The target is elongation factor Ts from Eubacteriales.

Target sequence: MLATHMGGKIGVLVDVETDVVNDAVKEMAKNVAMQIAALKPQYTSDSEVSAEYIEYEKEILMAQIQNDPKESQKPAKVIEGMITGRIKKELKEICLLDQTYVKAEDGKQSVAKYVERVAKENGAKITVKGFVRYETGDGIEKKEENFAEEVAKQMEN

Starting minibinder: QIHRLRVHFFNPADFIEDIILDIKRKKKRNGGKGAKEADKHIKKAKKIKKKVLNGNYNLKEVFKQLDKILEAQGLKGLQKILRLIYKQFFQ

Backbone model:
Amino acid sequence: MLATHMGGKIGVLVDVETDVVNDAVKEMAKNVAMQIAALKPQYTSDSEVSAEYIEYEKEILMAQIQNDPKESQKPAKVIEGMITGRIKKELKEICLLDQTYVKAEDGKQSVAKYVERVAKENGAKITVKGFVRYETGDGIEKKEENFAEEVAKQMEN
Amino acid sequence: QIHRLRVHFFNPADFIEDIILDIKRKKKRNGGKGAKEADKHIKKAKKIKKKVLNGNYNLKEVFKQLDKILEAQGLKGLQKILRLIYKQFFQ
């Protein structure tokens, strides 16, 4: 088949603010883009998550605990700790900077710590400002060609 | 001065280049142990990259071949990335 149709493309634009641009910082940005493509975070940092959402999730978790006869009998302090821990776990999964960096050699380093290490090693101040992730396949074929070309142009400088 | 970097993902040729770089780094860290296998896998990856750049390839087969290289080289991070993306495209 001559049409090497790449059915469904994943596009990621990562907005990295930095005062130093070298190969190491560019490689870091590519590694962060790979993380986003693979792990599908919803937010850059937990500061973007609304307090209303967090309180709503806490109410759901409390109701689940209250409907479990064994867990509902635990001391209030223990239940509070369980809810706090479950919220932390959820935020760690949906917030890019809190995710475990997939390429971390120790299997534990967060994306935030990876970025900090690169910044320190290169004398840079680096901030991941945000990202856009999308998958093609929704019938927006015309934009795919222009999108890739635009990103390639921006990366050449 | 403040610079903004924007990076597009996914590009199979760029991903293969990342695999090659990681194999080279592992080869250097190991002090030459497994150098023949590393060189063999780098050669295979370069062949796959050439086919990708020519447009003469099947993406599913490319992913399967790259997974074998990553498995043999113990590059668990890139392998996990590849498998998660494979699932998104083909499952």

All structures and binding outcomes here are computed predictions, not measurements.

Q: The starting binder is the parent sequence, and the model cannot place it reliably, so its contacts are unknown. What follows from I2->V, near the binder's N-terminus, and L78->G, in its last helix?

A: The variant ranks about the same and is not kept. Both side chains shrink, and the binder still has no settled position.

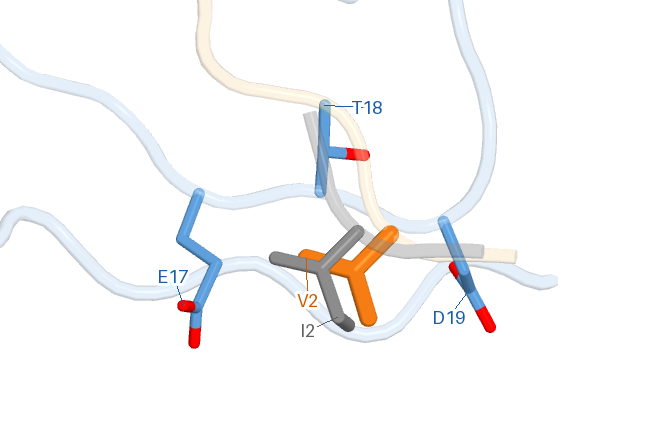
Binder I2->V beside target E17, T18 and D19, with the old side chain gray, the new one orange and target residues blue. Only one of the repeated predictions is pictured each time, with dashes for its possible hydrogen bonds; the text counts only contacts that most of the models share.

Q: R6->K keeps a positive charge on the binder's first strand, while V7->G removes the neighboring side chain. How does this pair fare?

A: Computed binding hardly moves, and the parent sequence stays. Docking remains too uncertain to interpret.

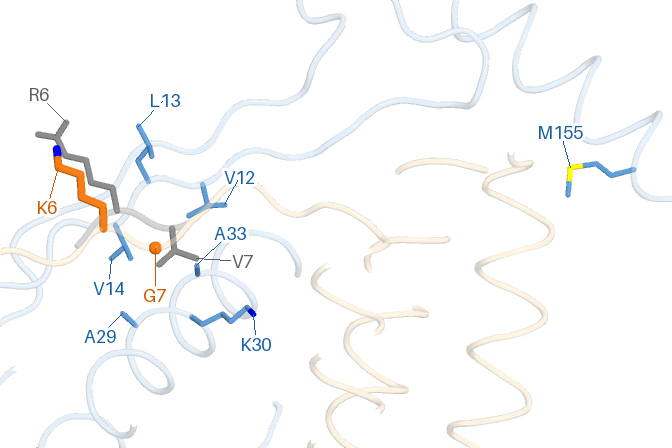
Binder R6->K and V7->G with target V12, L13, V14 and A29.

Q: What about F10->L, which removes a ring from that strand, with R29->L, which removes a charge from the binder's first helix?

A: Again the ranking is essentially level and no dependable pose emerges. Neither replacement is carried forward.

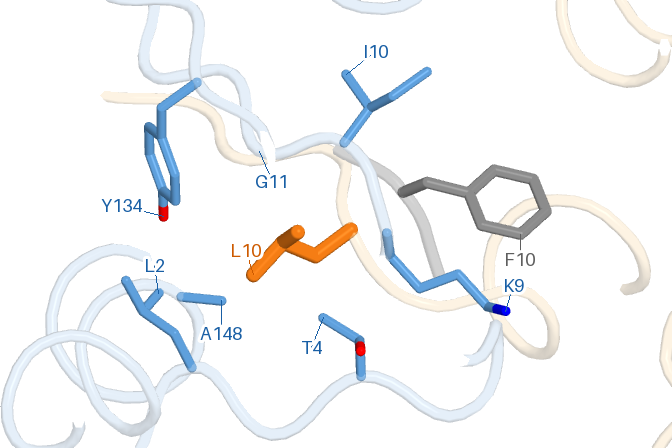
Binder F10->L with target K9, I10 and G11.

Q: L5->D puts a charge on the binder's strand, and L84->Y puts a bulky ring on its last helix. What happens?

A: The variant is a poorer predicted binder and is dropped. Either leucine might offer useful nonpolar surface, but without a trustworthy pose that is a guess.

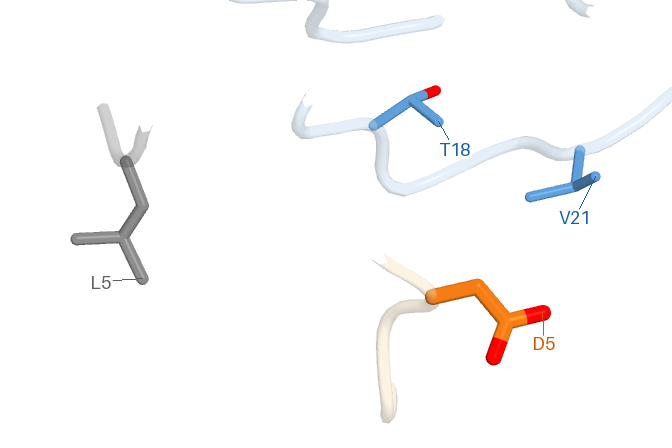
Binder L5->D near target T18 and V21, with the old binder laid onto the new pose.

Q: Y57->E makes a binder loop more acidic, and K80->R exchanges one base for another in the last helix. Does the ranking move?

A: Not appreciably. The binder's placement is still unresolved, and the parent sequence stands.

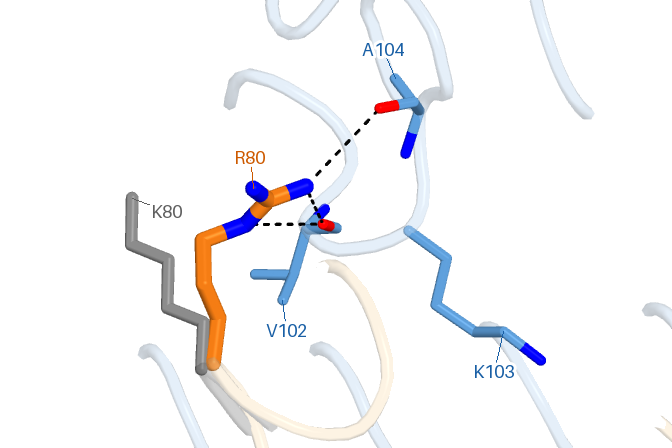
Binder K80->R with target V102, K103 and A104.

Q: How does the binder respond to R6->I on its strand, together with L78->W and L84->I in its last helix?

A: Computed binding goes down, and the variant is discarded. There are no reliable contacts to show which replacement is responsible.

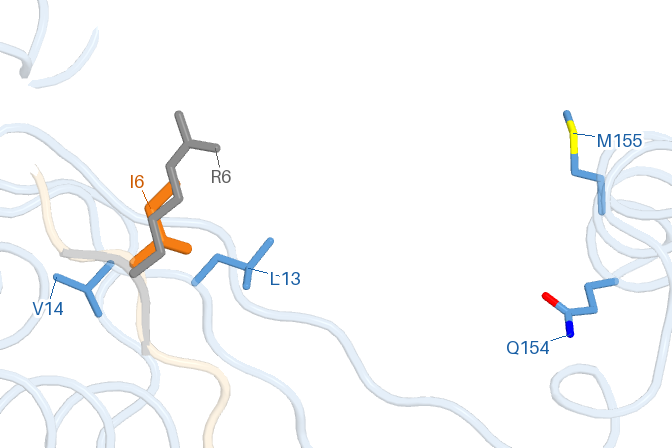
Binder R6->I with target L13, V14, Q154 and M155.

Q: What comes of exchanging polar residues across the binder, with H3->D on the strand, N56->Q in a loop and Q88->H near the C-terminus?

A: This variant ranks worse and is set aside. It too lacks a credible pose, leaving the cause open.

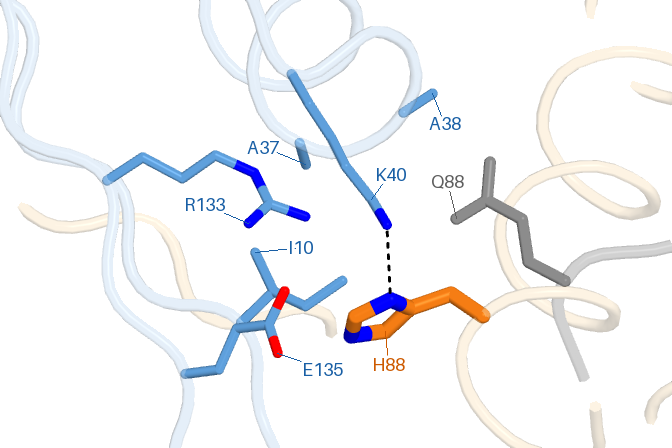
Binder Q88->H with target A37, A38, K40 and R133.

Q: D18->E lengthens an acid in the binder's first helix, and K80->R returns with it. Neither old residue has known contacts. What is the result?

A: The variant is a better predicted binder and becomes the parent sequence, now with a well-defined pose. Binder E18 forms a salt bridge with target K30 and rests against M34, though it also approaches the like-charged E27. Binder R80 lies on target V102 and hydrogen-bonds to the backbone of V102 and A104.

Glutamate's extra reach may help, since K80->R brought no gain alongside Y57->E, but neither replacement is tested alone.

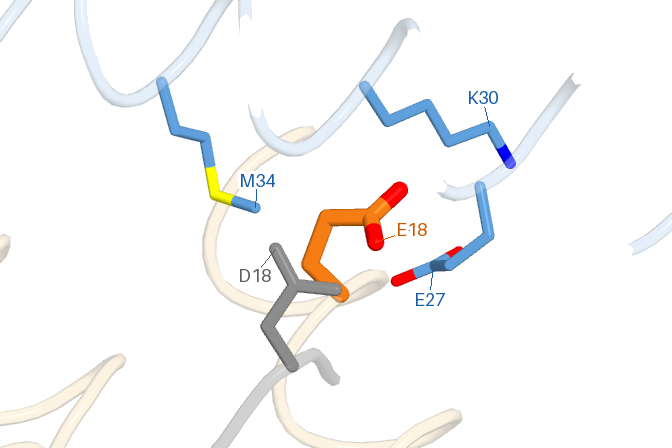
Binder D18->E with target E27, K30 and M34.

Q: In the binder's last helix, L84 nestles against target A38, L39 and V102, while F89 covers target G8, K9 and I10. What do L84->V and F89->L do?

A: The variant is far less likely to bind, by the model, and is rejected. The defined pose disappears. Both replacements remain hydrophobic but are smaller, suggesting that size or shape matters at one or both sites.

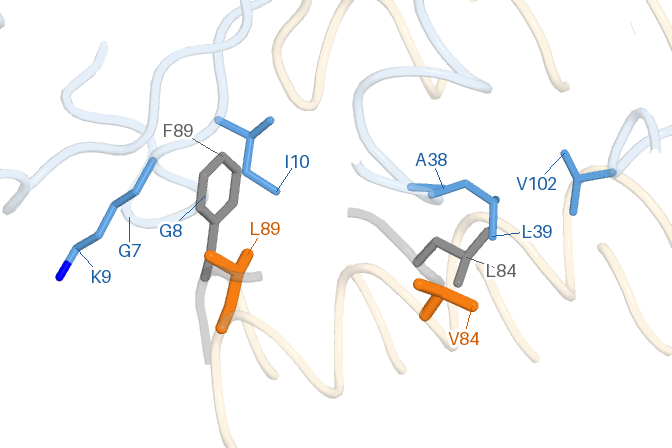
Binder L84->V and F89->L with target K9, I10, A38, L39 and V102.

Q: Binder R4 pairs with target D15, binder L78 touches target M34, and binder F89 sits on the target's G8 to I10 stretch. What about R4->M, L78->G and F89->M?

A: The variant ranks worse, cannot be placed with confidence and is not kept. Methionine cannot supply the salt bridge, glycine has no side chain to pack, and the ring at 89 is gone. Any of these could contribute.

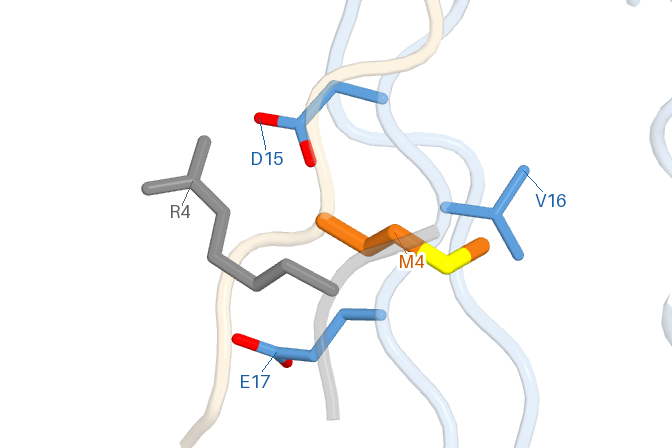
Binder R4->M with target D15, V16 and E17, the variant laid onto the earlier design's pose.

Q: Binder L5 makes a backbone hydrogen bond with target V16 and fits among T18, V21, V25 and K26. Binder R6 lies on target L13, and binder G77 grazes target V102 and K103. How do L5->A, R6->F and G77->W fare?

A: Computed binding falls sharply and the pose is lost, so the parent sequence stays. Alanine probably underfills the leucine's site, consistent with the earlier decline involving L5->D. The new rings might also crowd the interface.

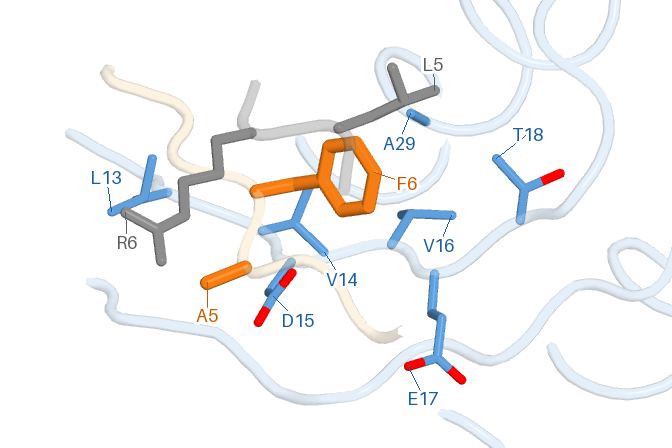
Binder L5->A and R6->F with target L13, V16 and T18, the variant laid onto the earlier design's pose.

Q: Binder F10 only brushes target K9, I10 and G11, whereas binder I81 contacts target M34, V102 and K103. What follows from F10->W and I81->V?

A: The variant ranks about the same and is not adopted. Binder W10 gains packing and a backbone hydrogen bond with target I10. Binder V81 keeps only target V102, and binder L84 loses target L39. Gains along the strand may offset losses along the helix.

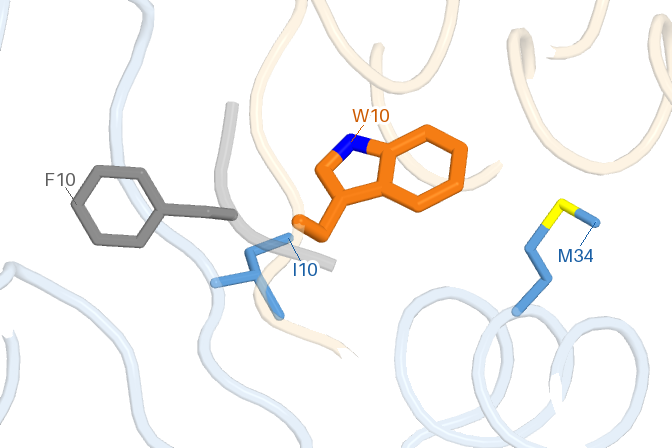
Binder F10->W with target I10 and M34, the old binder laid onto the new pose.

Q: Binder F9 bonds backbone to backbone with target V12 and leans on M34 and A37. Binder N58, in a loop, and E61, in the third helix, have no lasting target contacts. What do F9->W, N58->F and E61->D produce?

A: A far better predicted binder, which becomes the parent sequence. Binder W9 keeps the old contacts and adds target A33. Binder F58 skims target H5, and binder D61 makes no persistent contact. Elsewhere, binder R6 gains a salt bridge with target D15, and binder F10 settles onto target G11.

The larger ring plausibly covers the target helix's nonpolar face better, but the credit belongs to the replacements as a group.

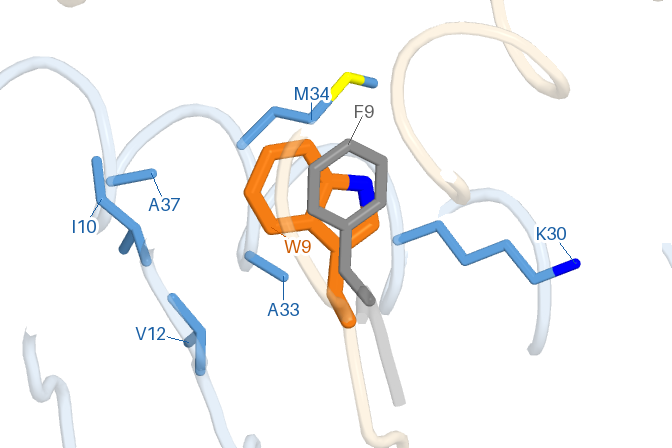
Binder F9->W with target V12, A33, M34 and A37.

Q: Binder N56 has no regular target partner, and binder F58 only just reaches target H5. What happens when N56->D and F58->E make this loop more acidic?

A: The variant ranks far worse and is dropped. Neither acid engages the target steadily. Binder R6 loses target D15 and touches L13 instead, and binder F10 leaves target G11, although binder E18 regains its salt bridge with target K30. The loop's sparse contacts do not explain so large a fall, and the effect may be indirect.

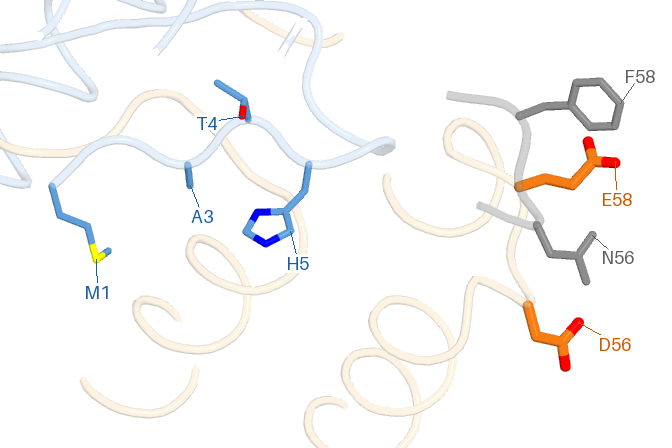
Binder N56->D and F58->E with target M1, A3, T4 and H5.

Q: On either side of binder W9, H8 rests on target L13 and F10 on target G11. What is the effect of H8->W and F10->Y?

A: Computed binding drops steeply, and the parent sequence stands. Binder W8 adds target F147 and V151, but binder Y10 makes only glancing contacts. Binder R6 loses target D15, and binder W9 loses target A33. The new rings may shift the strand. Bulk at position 10 alone is a weak explanation, since the variant with F10->W held level.

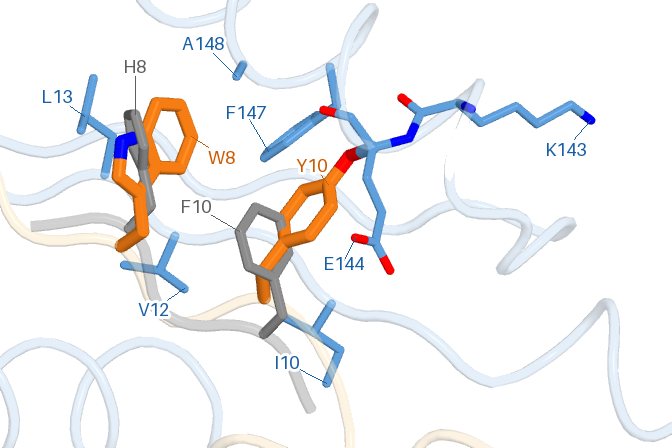
Binder H8->W and F10->Y with target I10, L13 and F147.

Q: Binder E18 touches target K30 and M34, close to the like-charged E27. Binder G55 hydrogen-bonds through its backbone to target H5, and binder L59 meets target G8. How do E18->Y, G55->D and L59->Y fare?

A: By the model, the variant is much less likely to bind, and it is discarded. Binder Y18 retains the packing without the charge repulsion. Binder D55 now bonds to target K9, and binder Y59 moves to target M6. Along the strand, binder R6 loses its salt bridge, H8 loses target L13 and W9 loses target A33. Despite some new packing, this rearrangement may outweigh any relief near target E27.

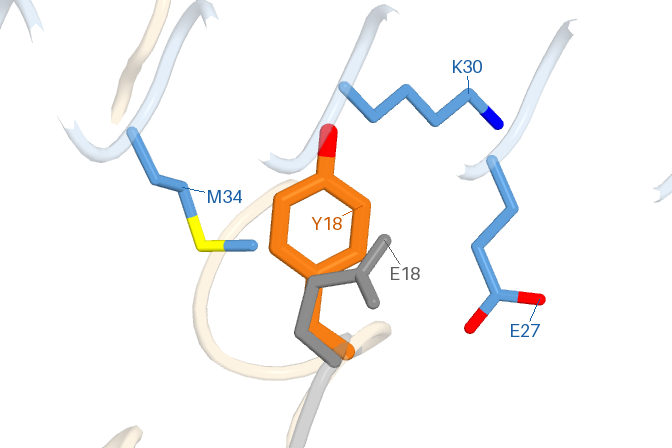
Binder E18->Y with target E27, K30 and M34.

Q: Binder N11, at the strand's end, hydrogen-bonds to the backbone of target G8 and I10 and lies against I10. Binder Y57 hydrogen-bonds to target K9. What do N11->F and Y57->E do?

A: The variant ranks better and becomes the parent sequence. Binder F11 makes backbone hydrogen bonds with target K9 and I10 and still packs against I10, while binder E57 has no stable contact. Binder W9, F10 and P12 gain target K30, M6 and G8, respectively. Some contacts go, including the salt bridge from binder D22 to target K103.

A better-seated strand end could explain the gain, though N11->F is never tested alone.

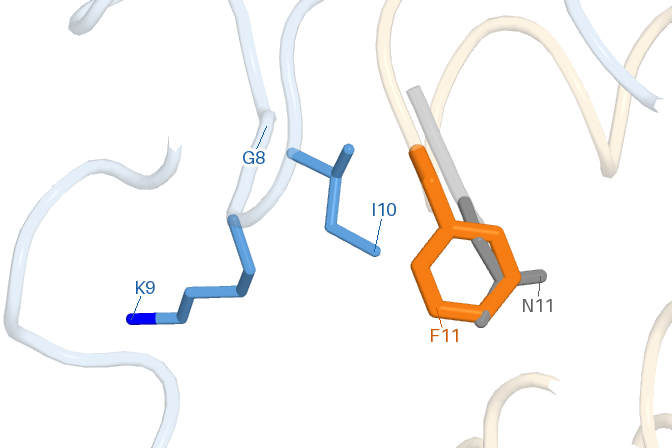
Binder N11->F with target G8, K9 and I10.

That variant is the best overall and ranks far better than the start, with a confidently modelled interface. It carries F9->W, N11->F, D18->E, Y57->E, N58->F, E61->D and K80->R.

Final sequence: QIHRLRVHWFFPADFIEEIILDIKRKKKRNGGKGAKEADKHIKKAKKIKKKVLNGNEFLKDVFKQLDKILEAQGLKGLQRILRLIYKQFFQ

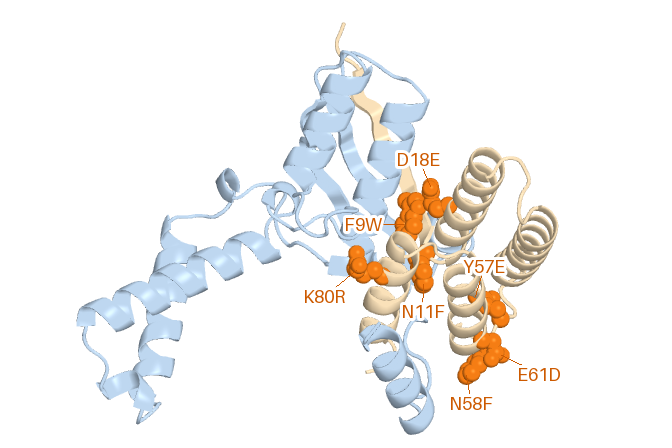
The whole final complex, with the target pale blue, the binder pale orange and side chains that differ from the start as orange spheres.

For this target, the predictions favor a binder strand paired with the target's own, through backbone hydrogen bonds from binder positions 3, 5, 7, 9 and 11 to target T18, V16, V14, V12 and I10. Along it, they favor arginines at 4 and 6 facing target D15, leucine at 5 against target V25 and K26, tryptophan at 9 over target K30, A33 and M34, and phenylalanine at 11 against target I10.

The binder's helices supply the rest. Hydrophobic L78, I81 and L84 together cover target M34, A38, L39 and V102, and aromatic F89 covers target K9 and I10. Binder E18 lies along target K30 and M34, while binder R80 and Q88 offer hydrogen bonds to exposed target backbone at V102, A37 and A38.

The predictions disfavor variants that shrink binder L5, L84 or F89, enlarge positions 8 and 10 together, or put acids at both 56 and 58. Because replacements always came in groups, each single-position preference remains an inference.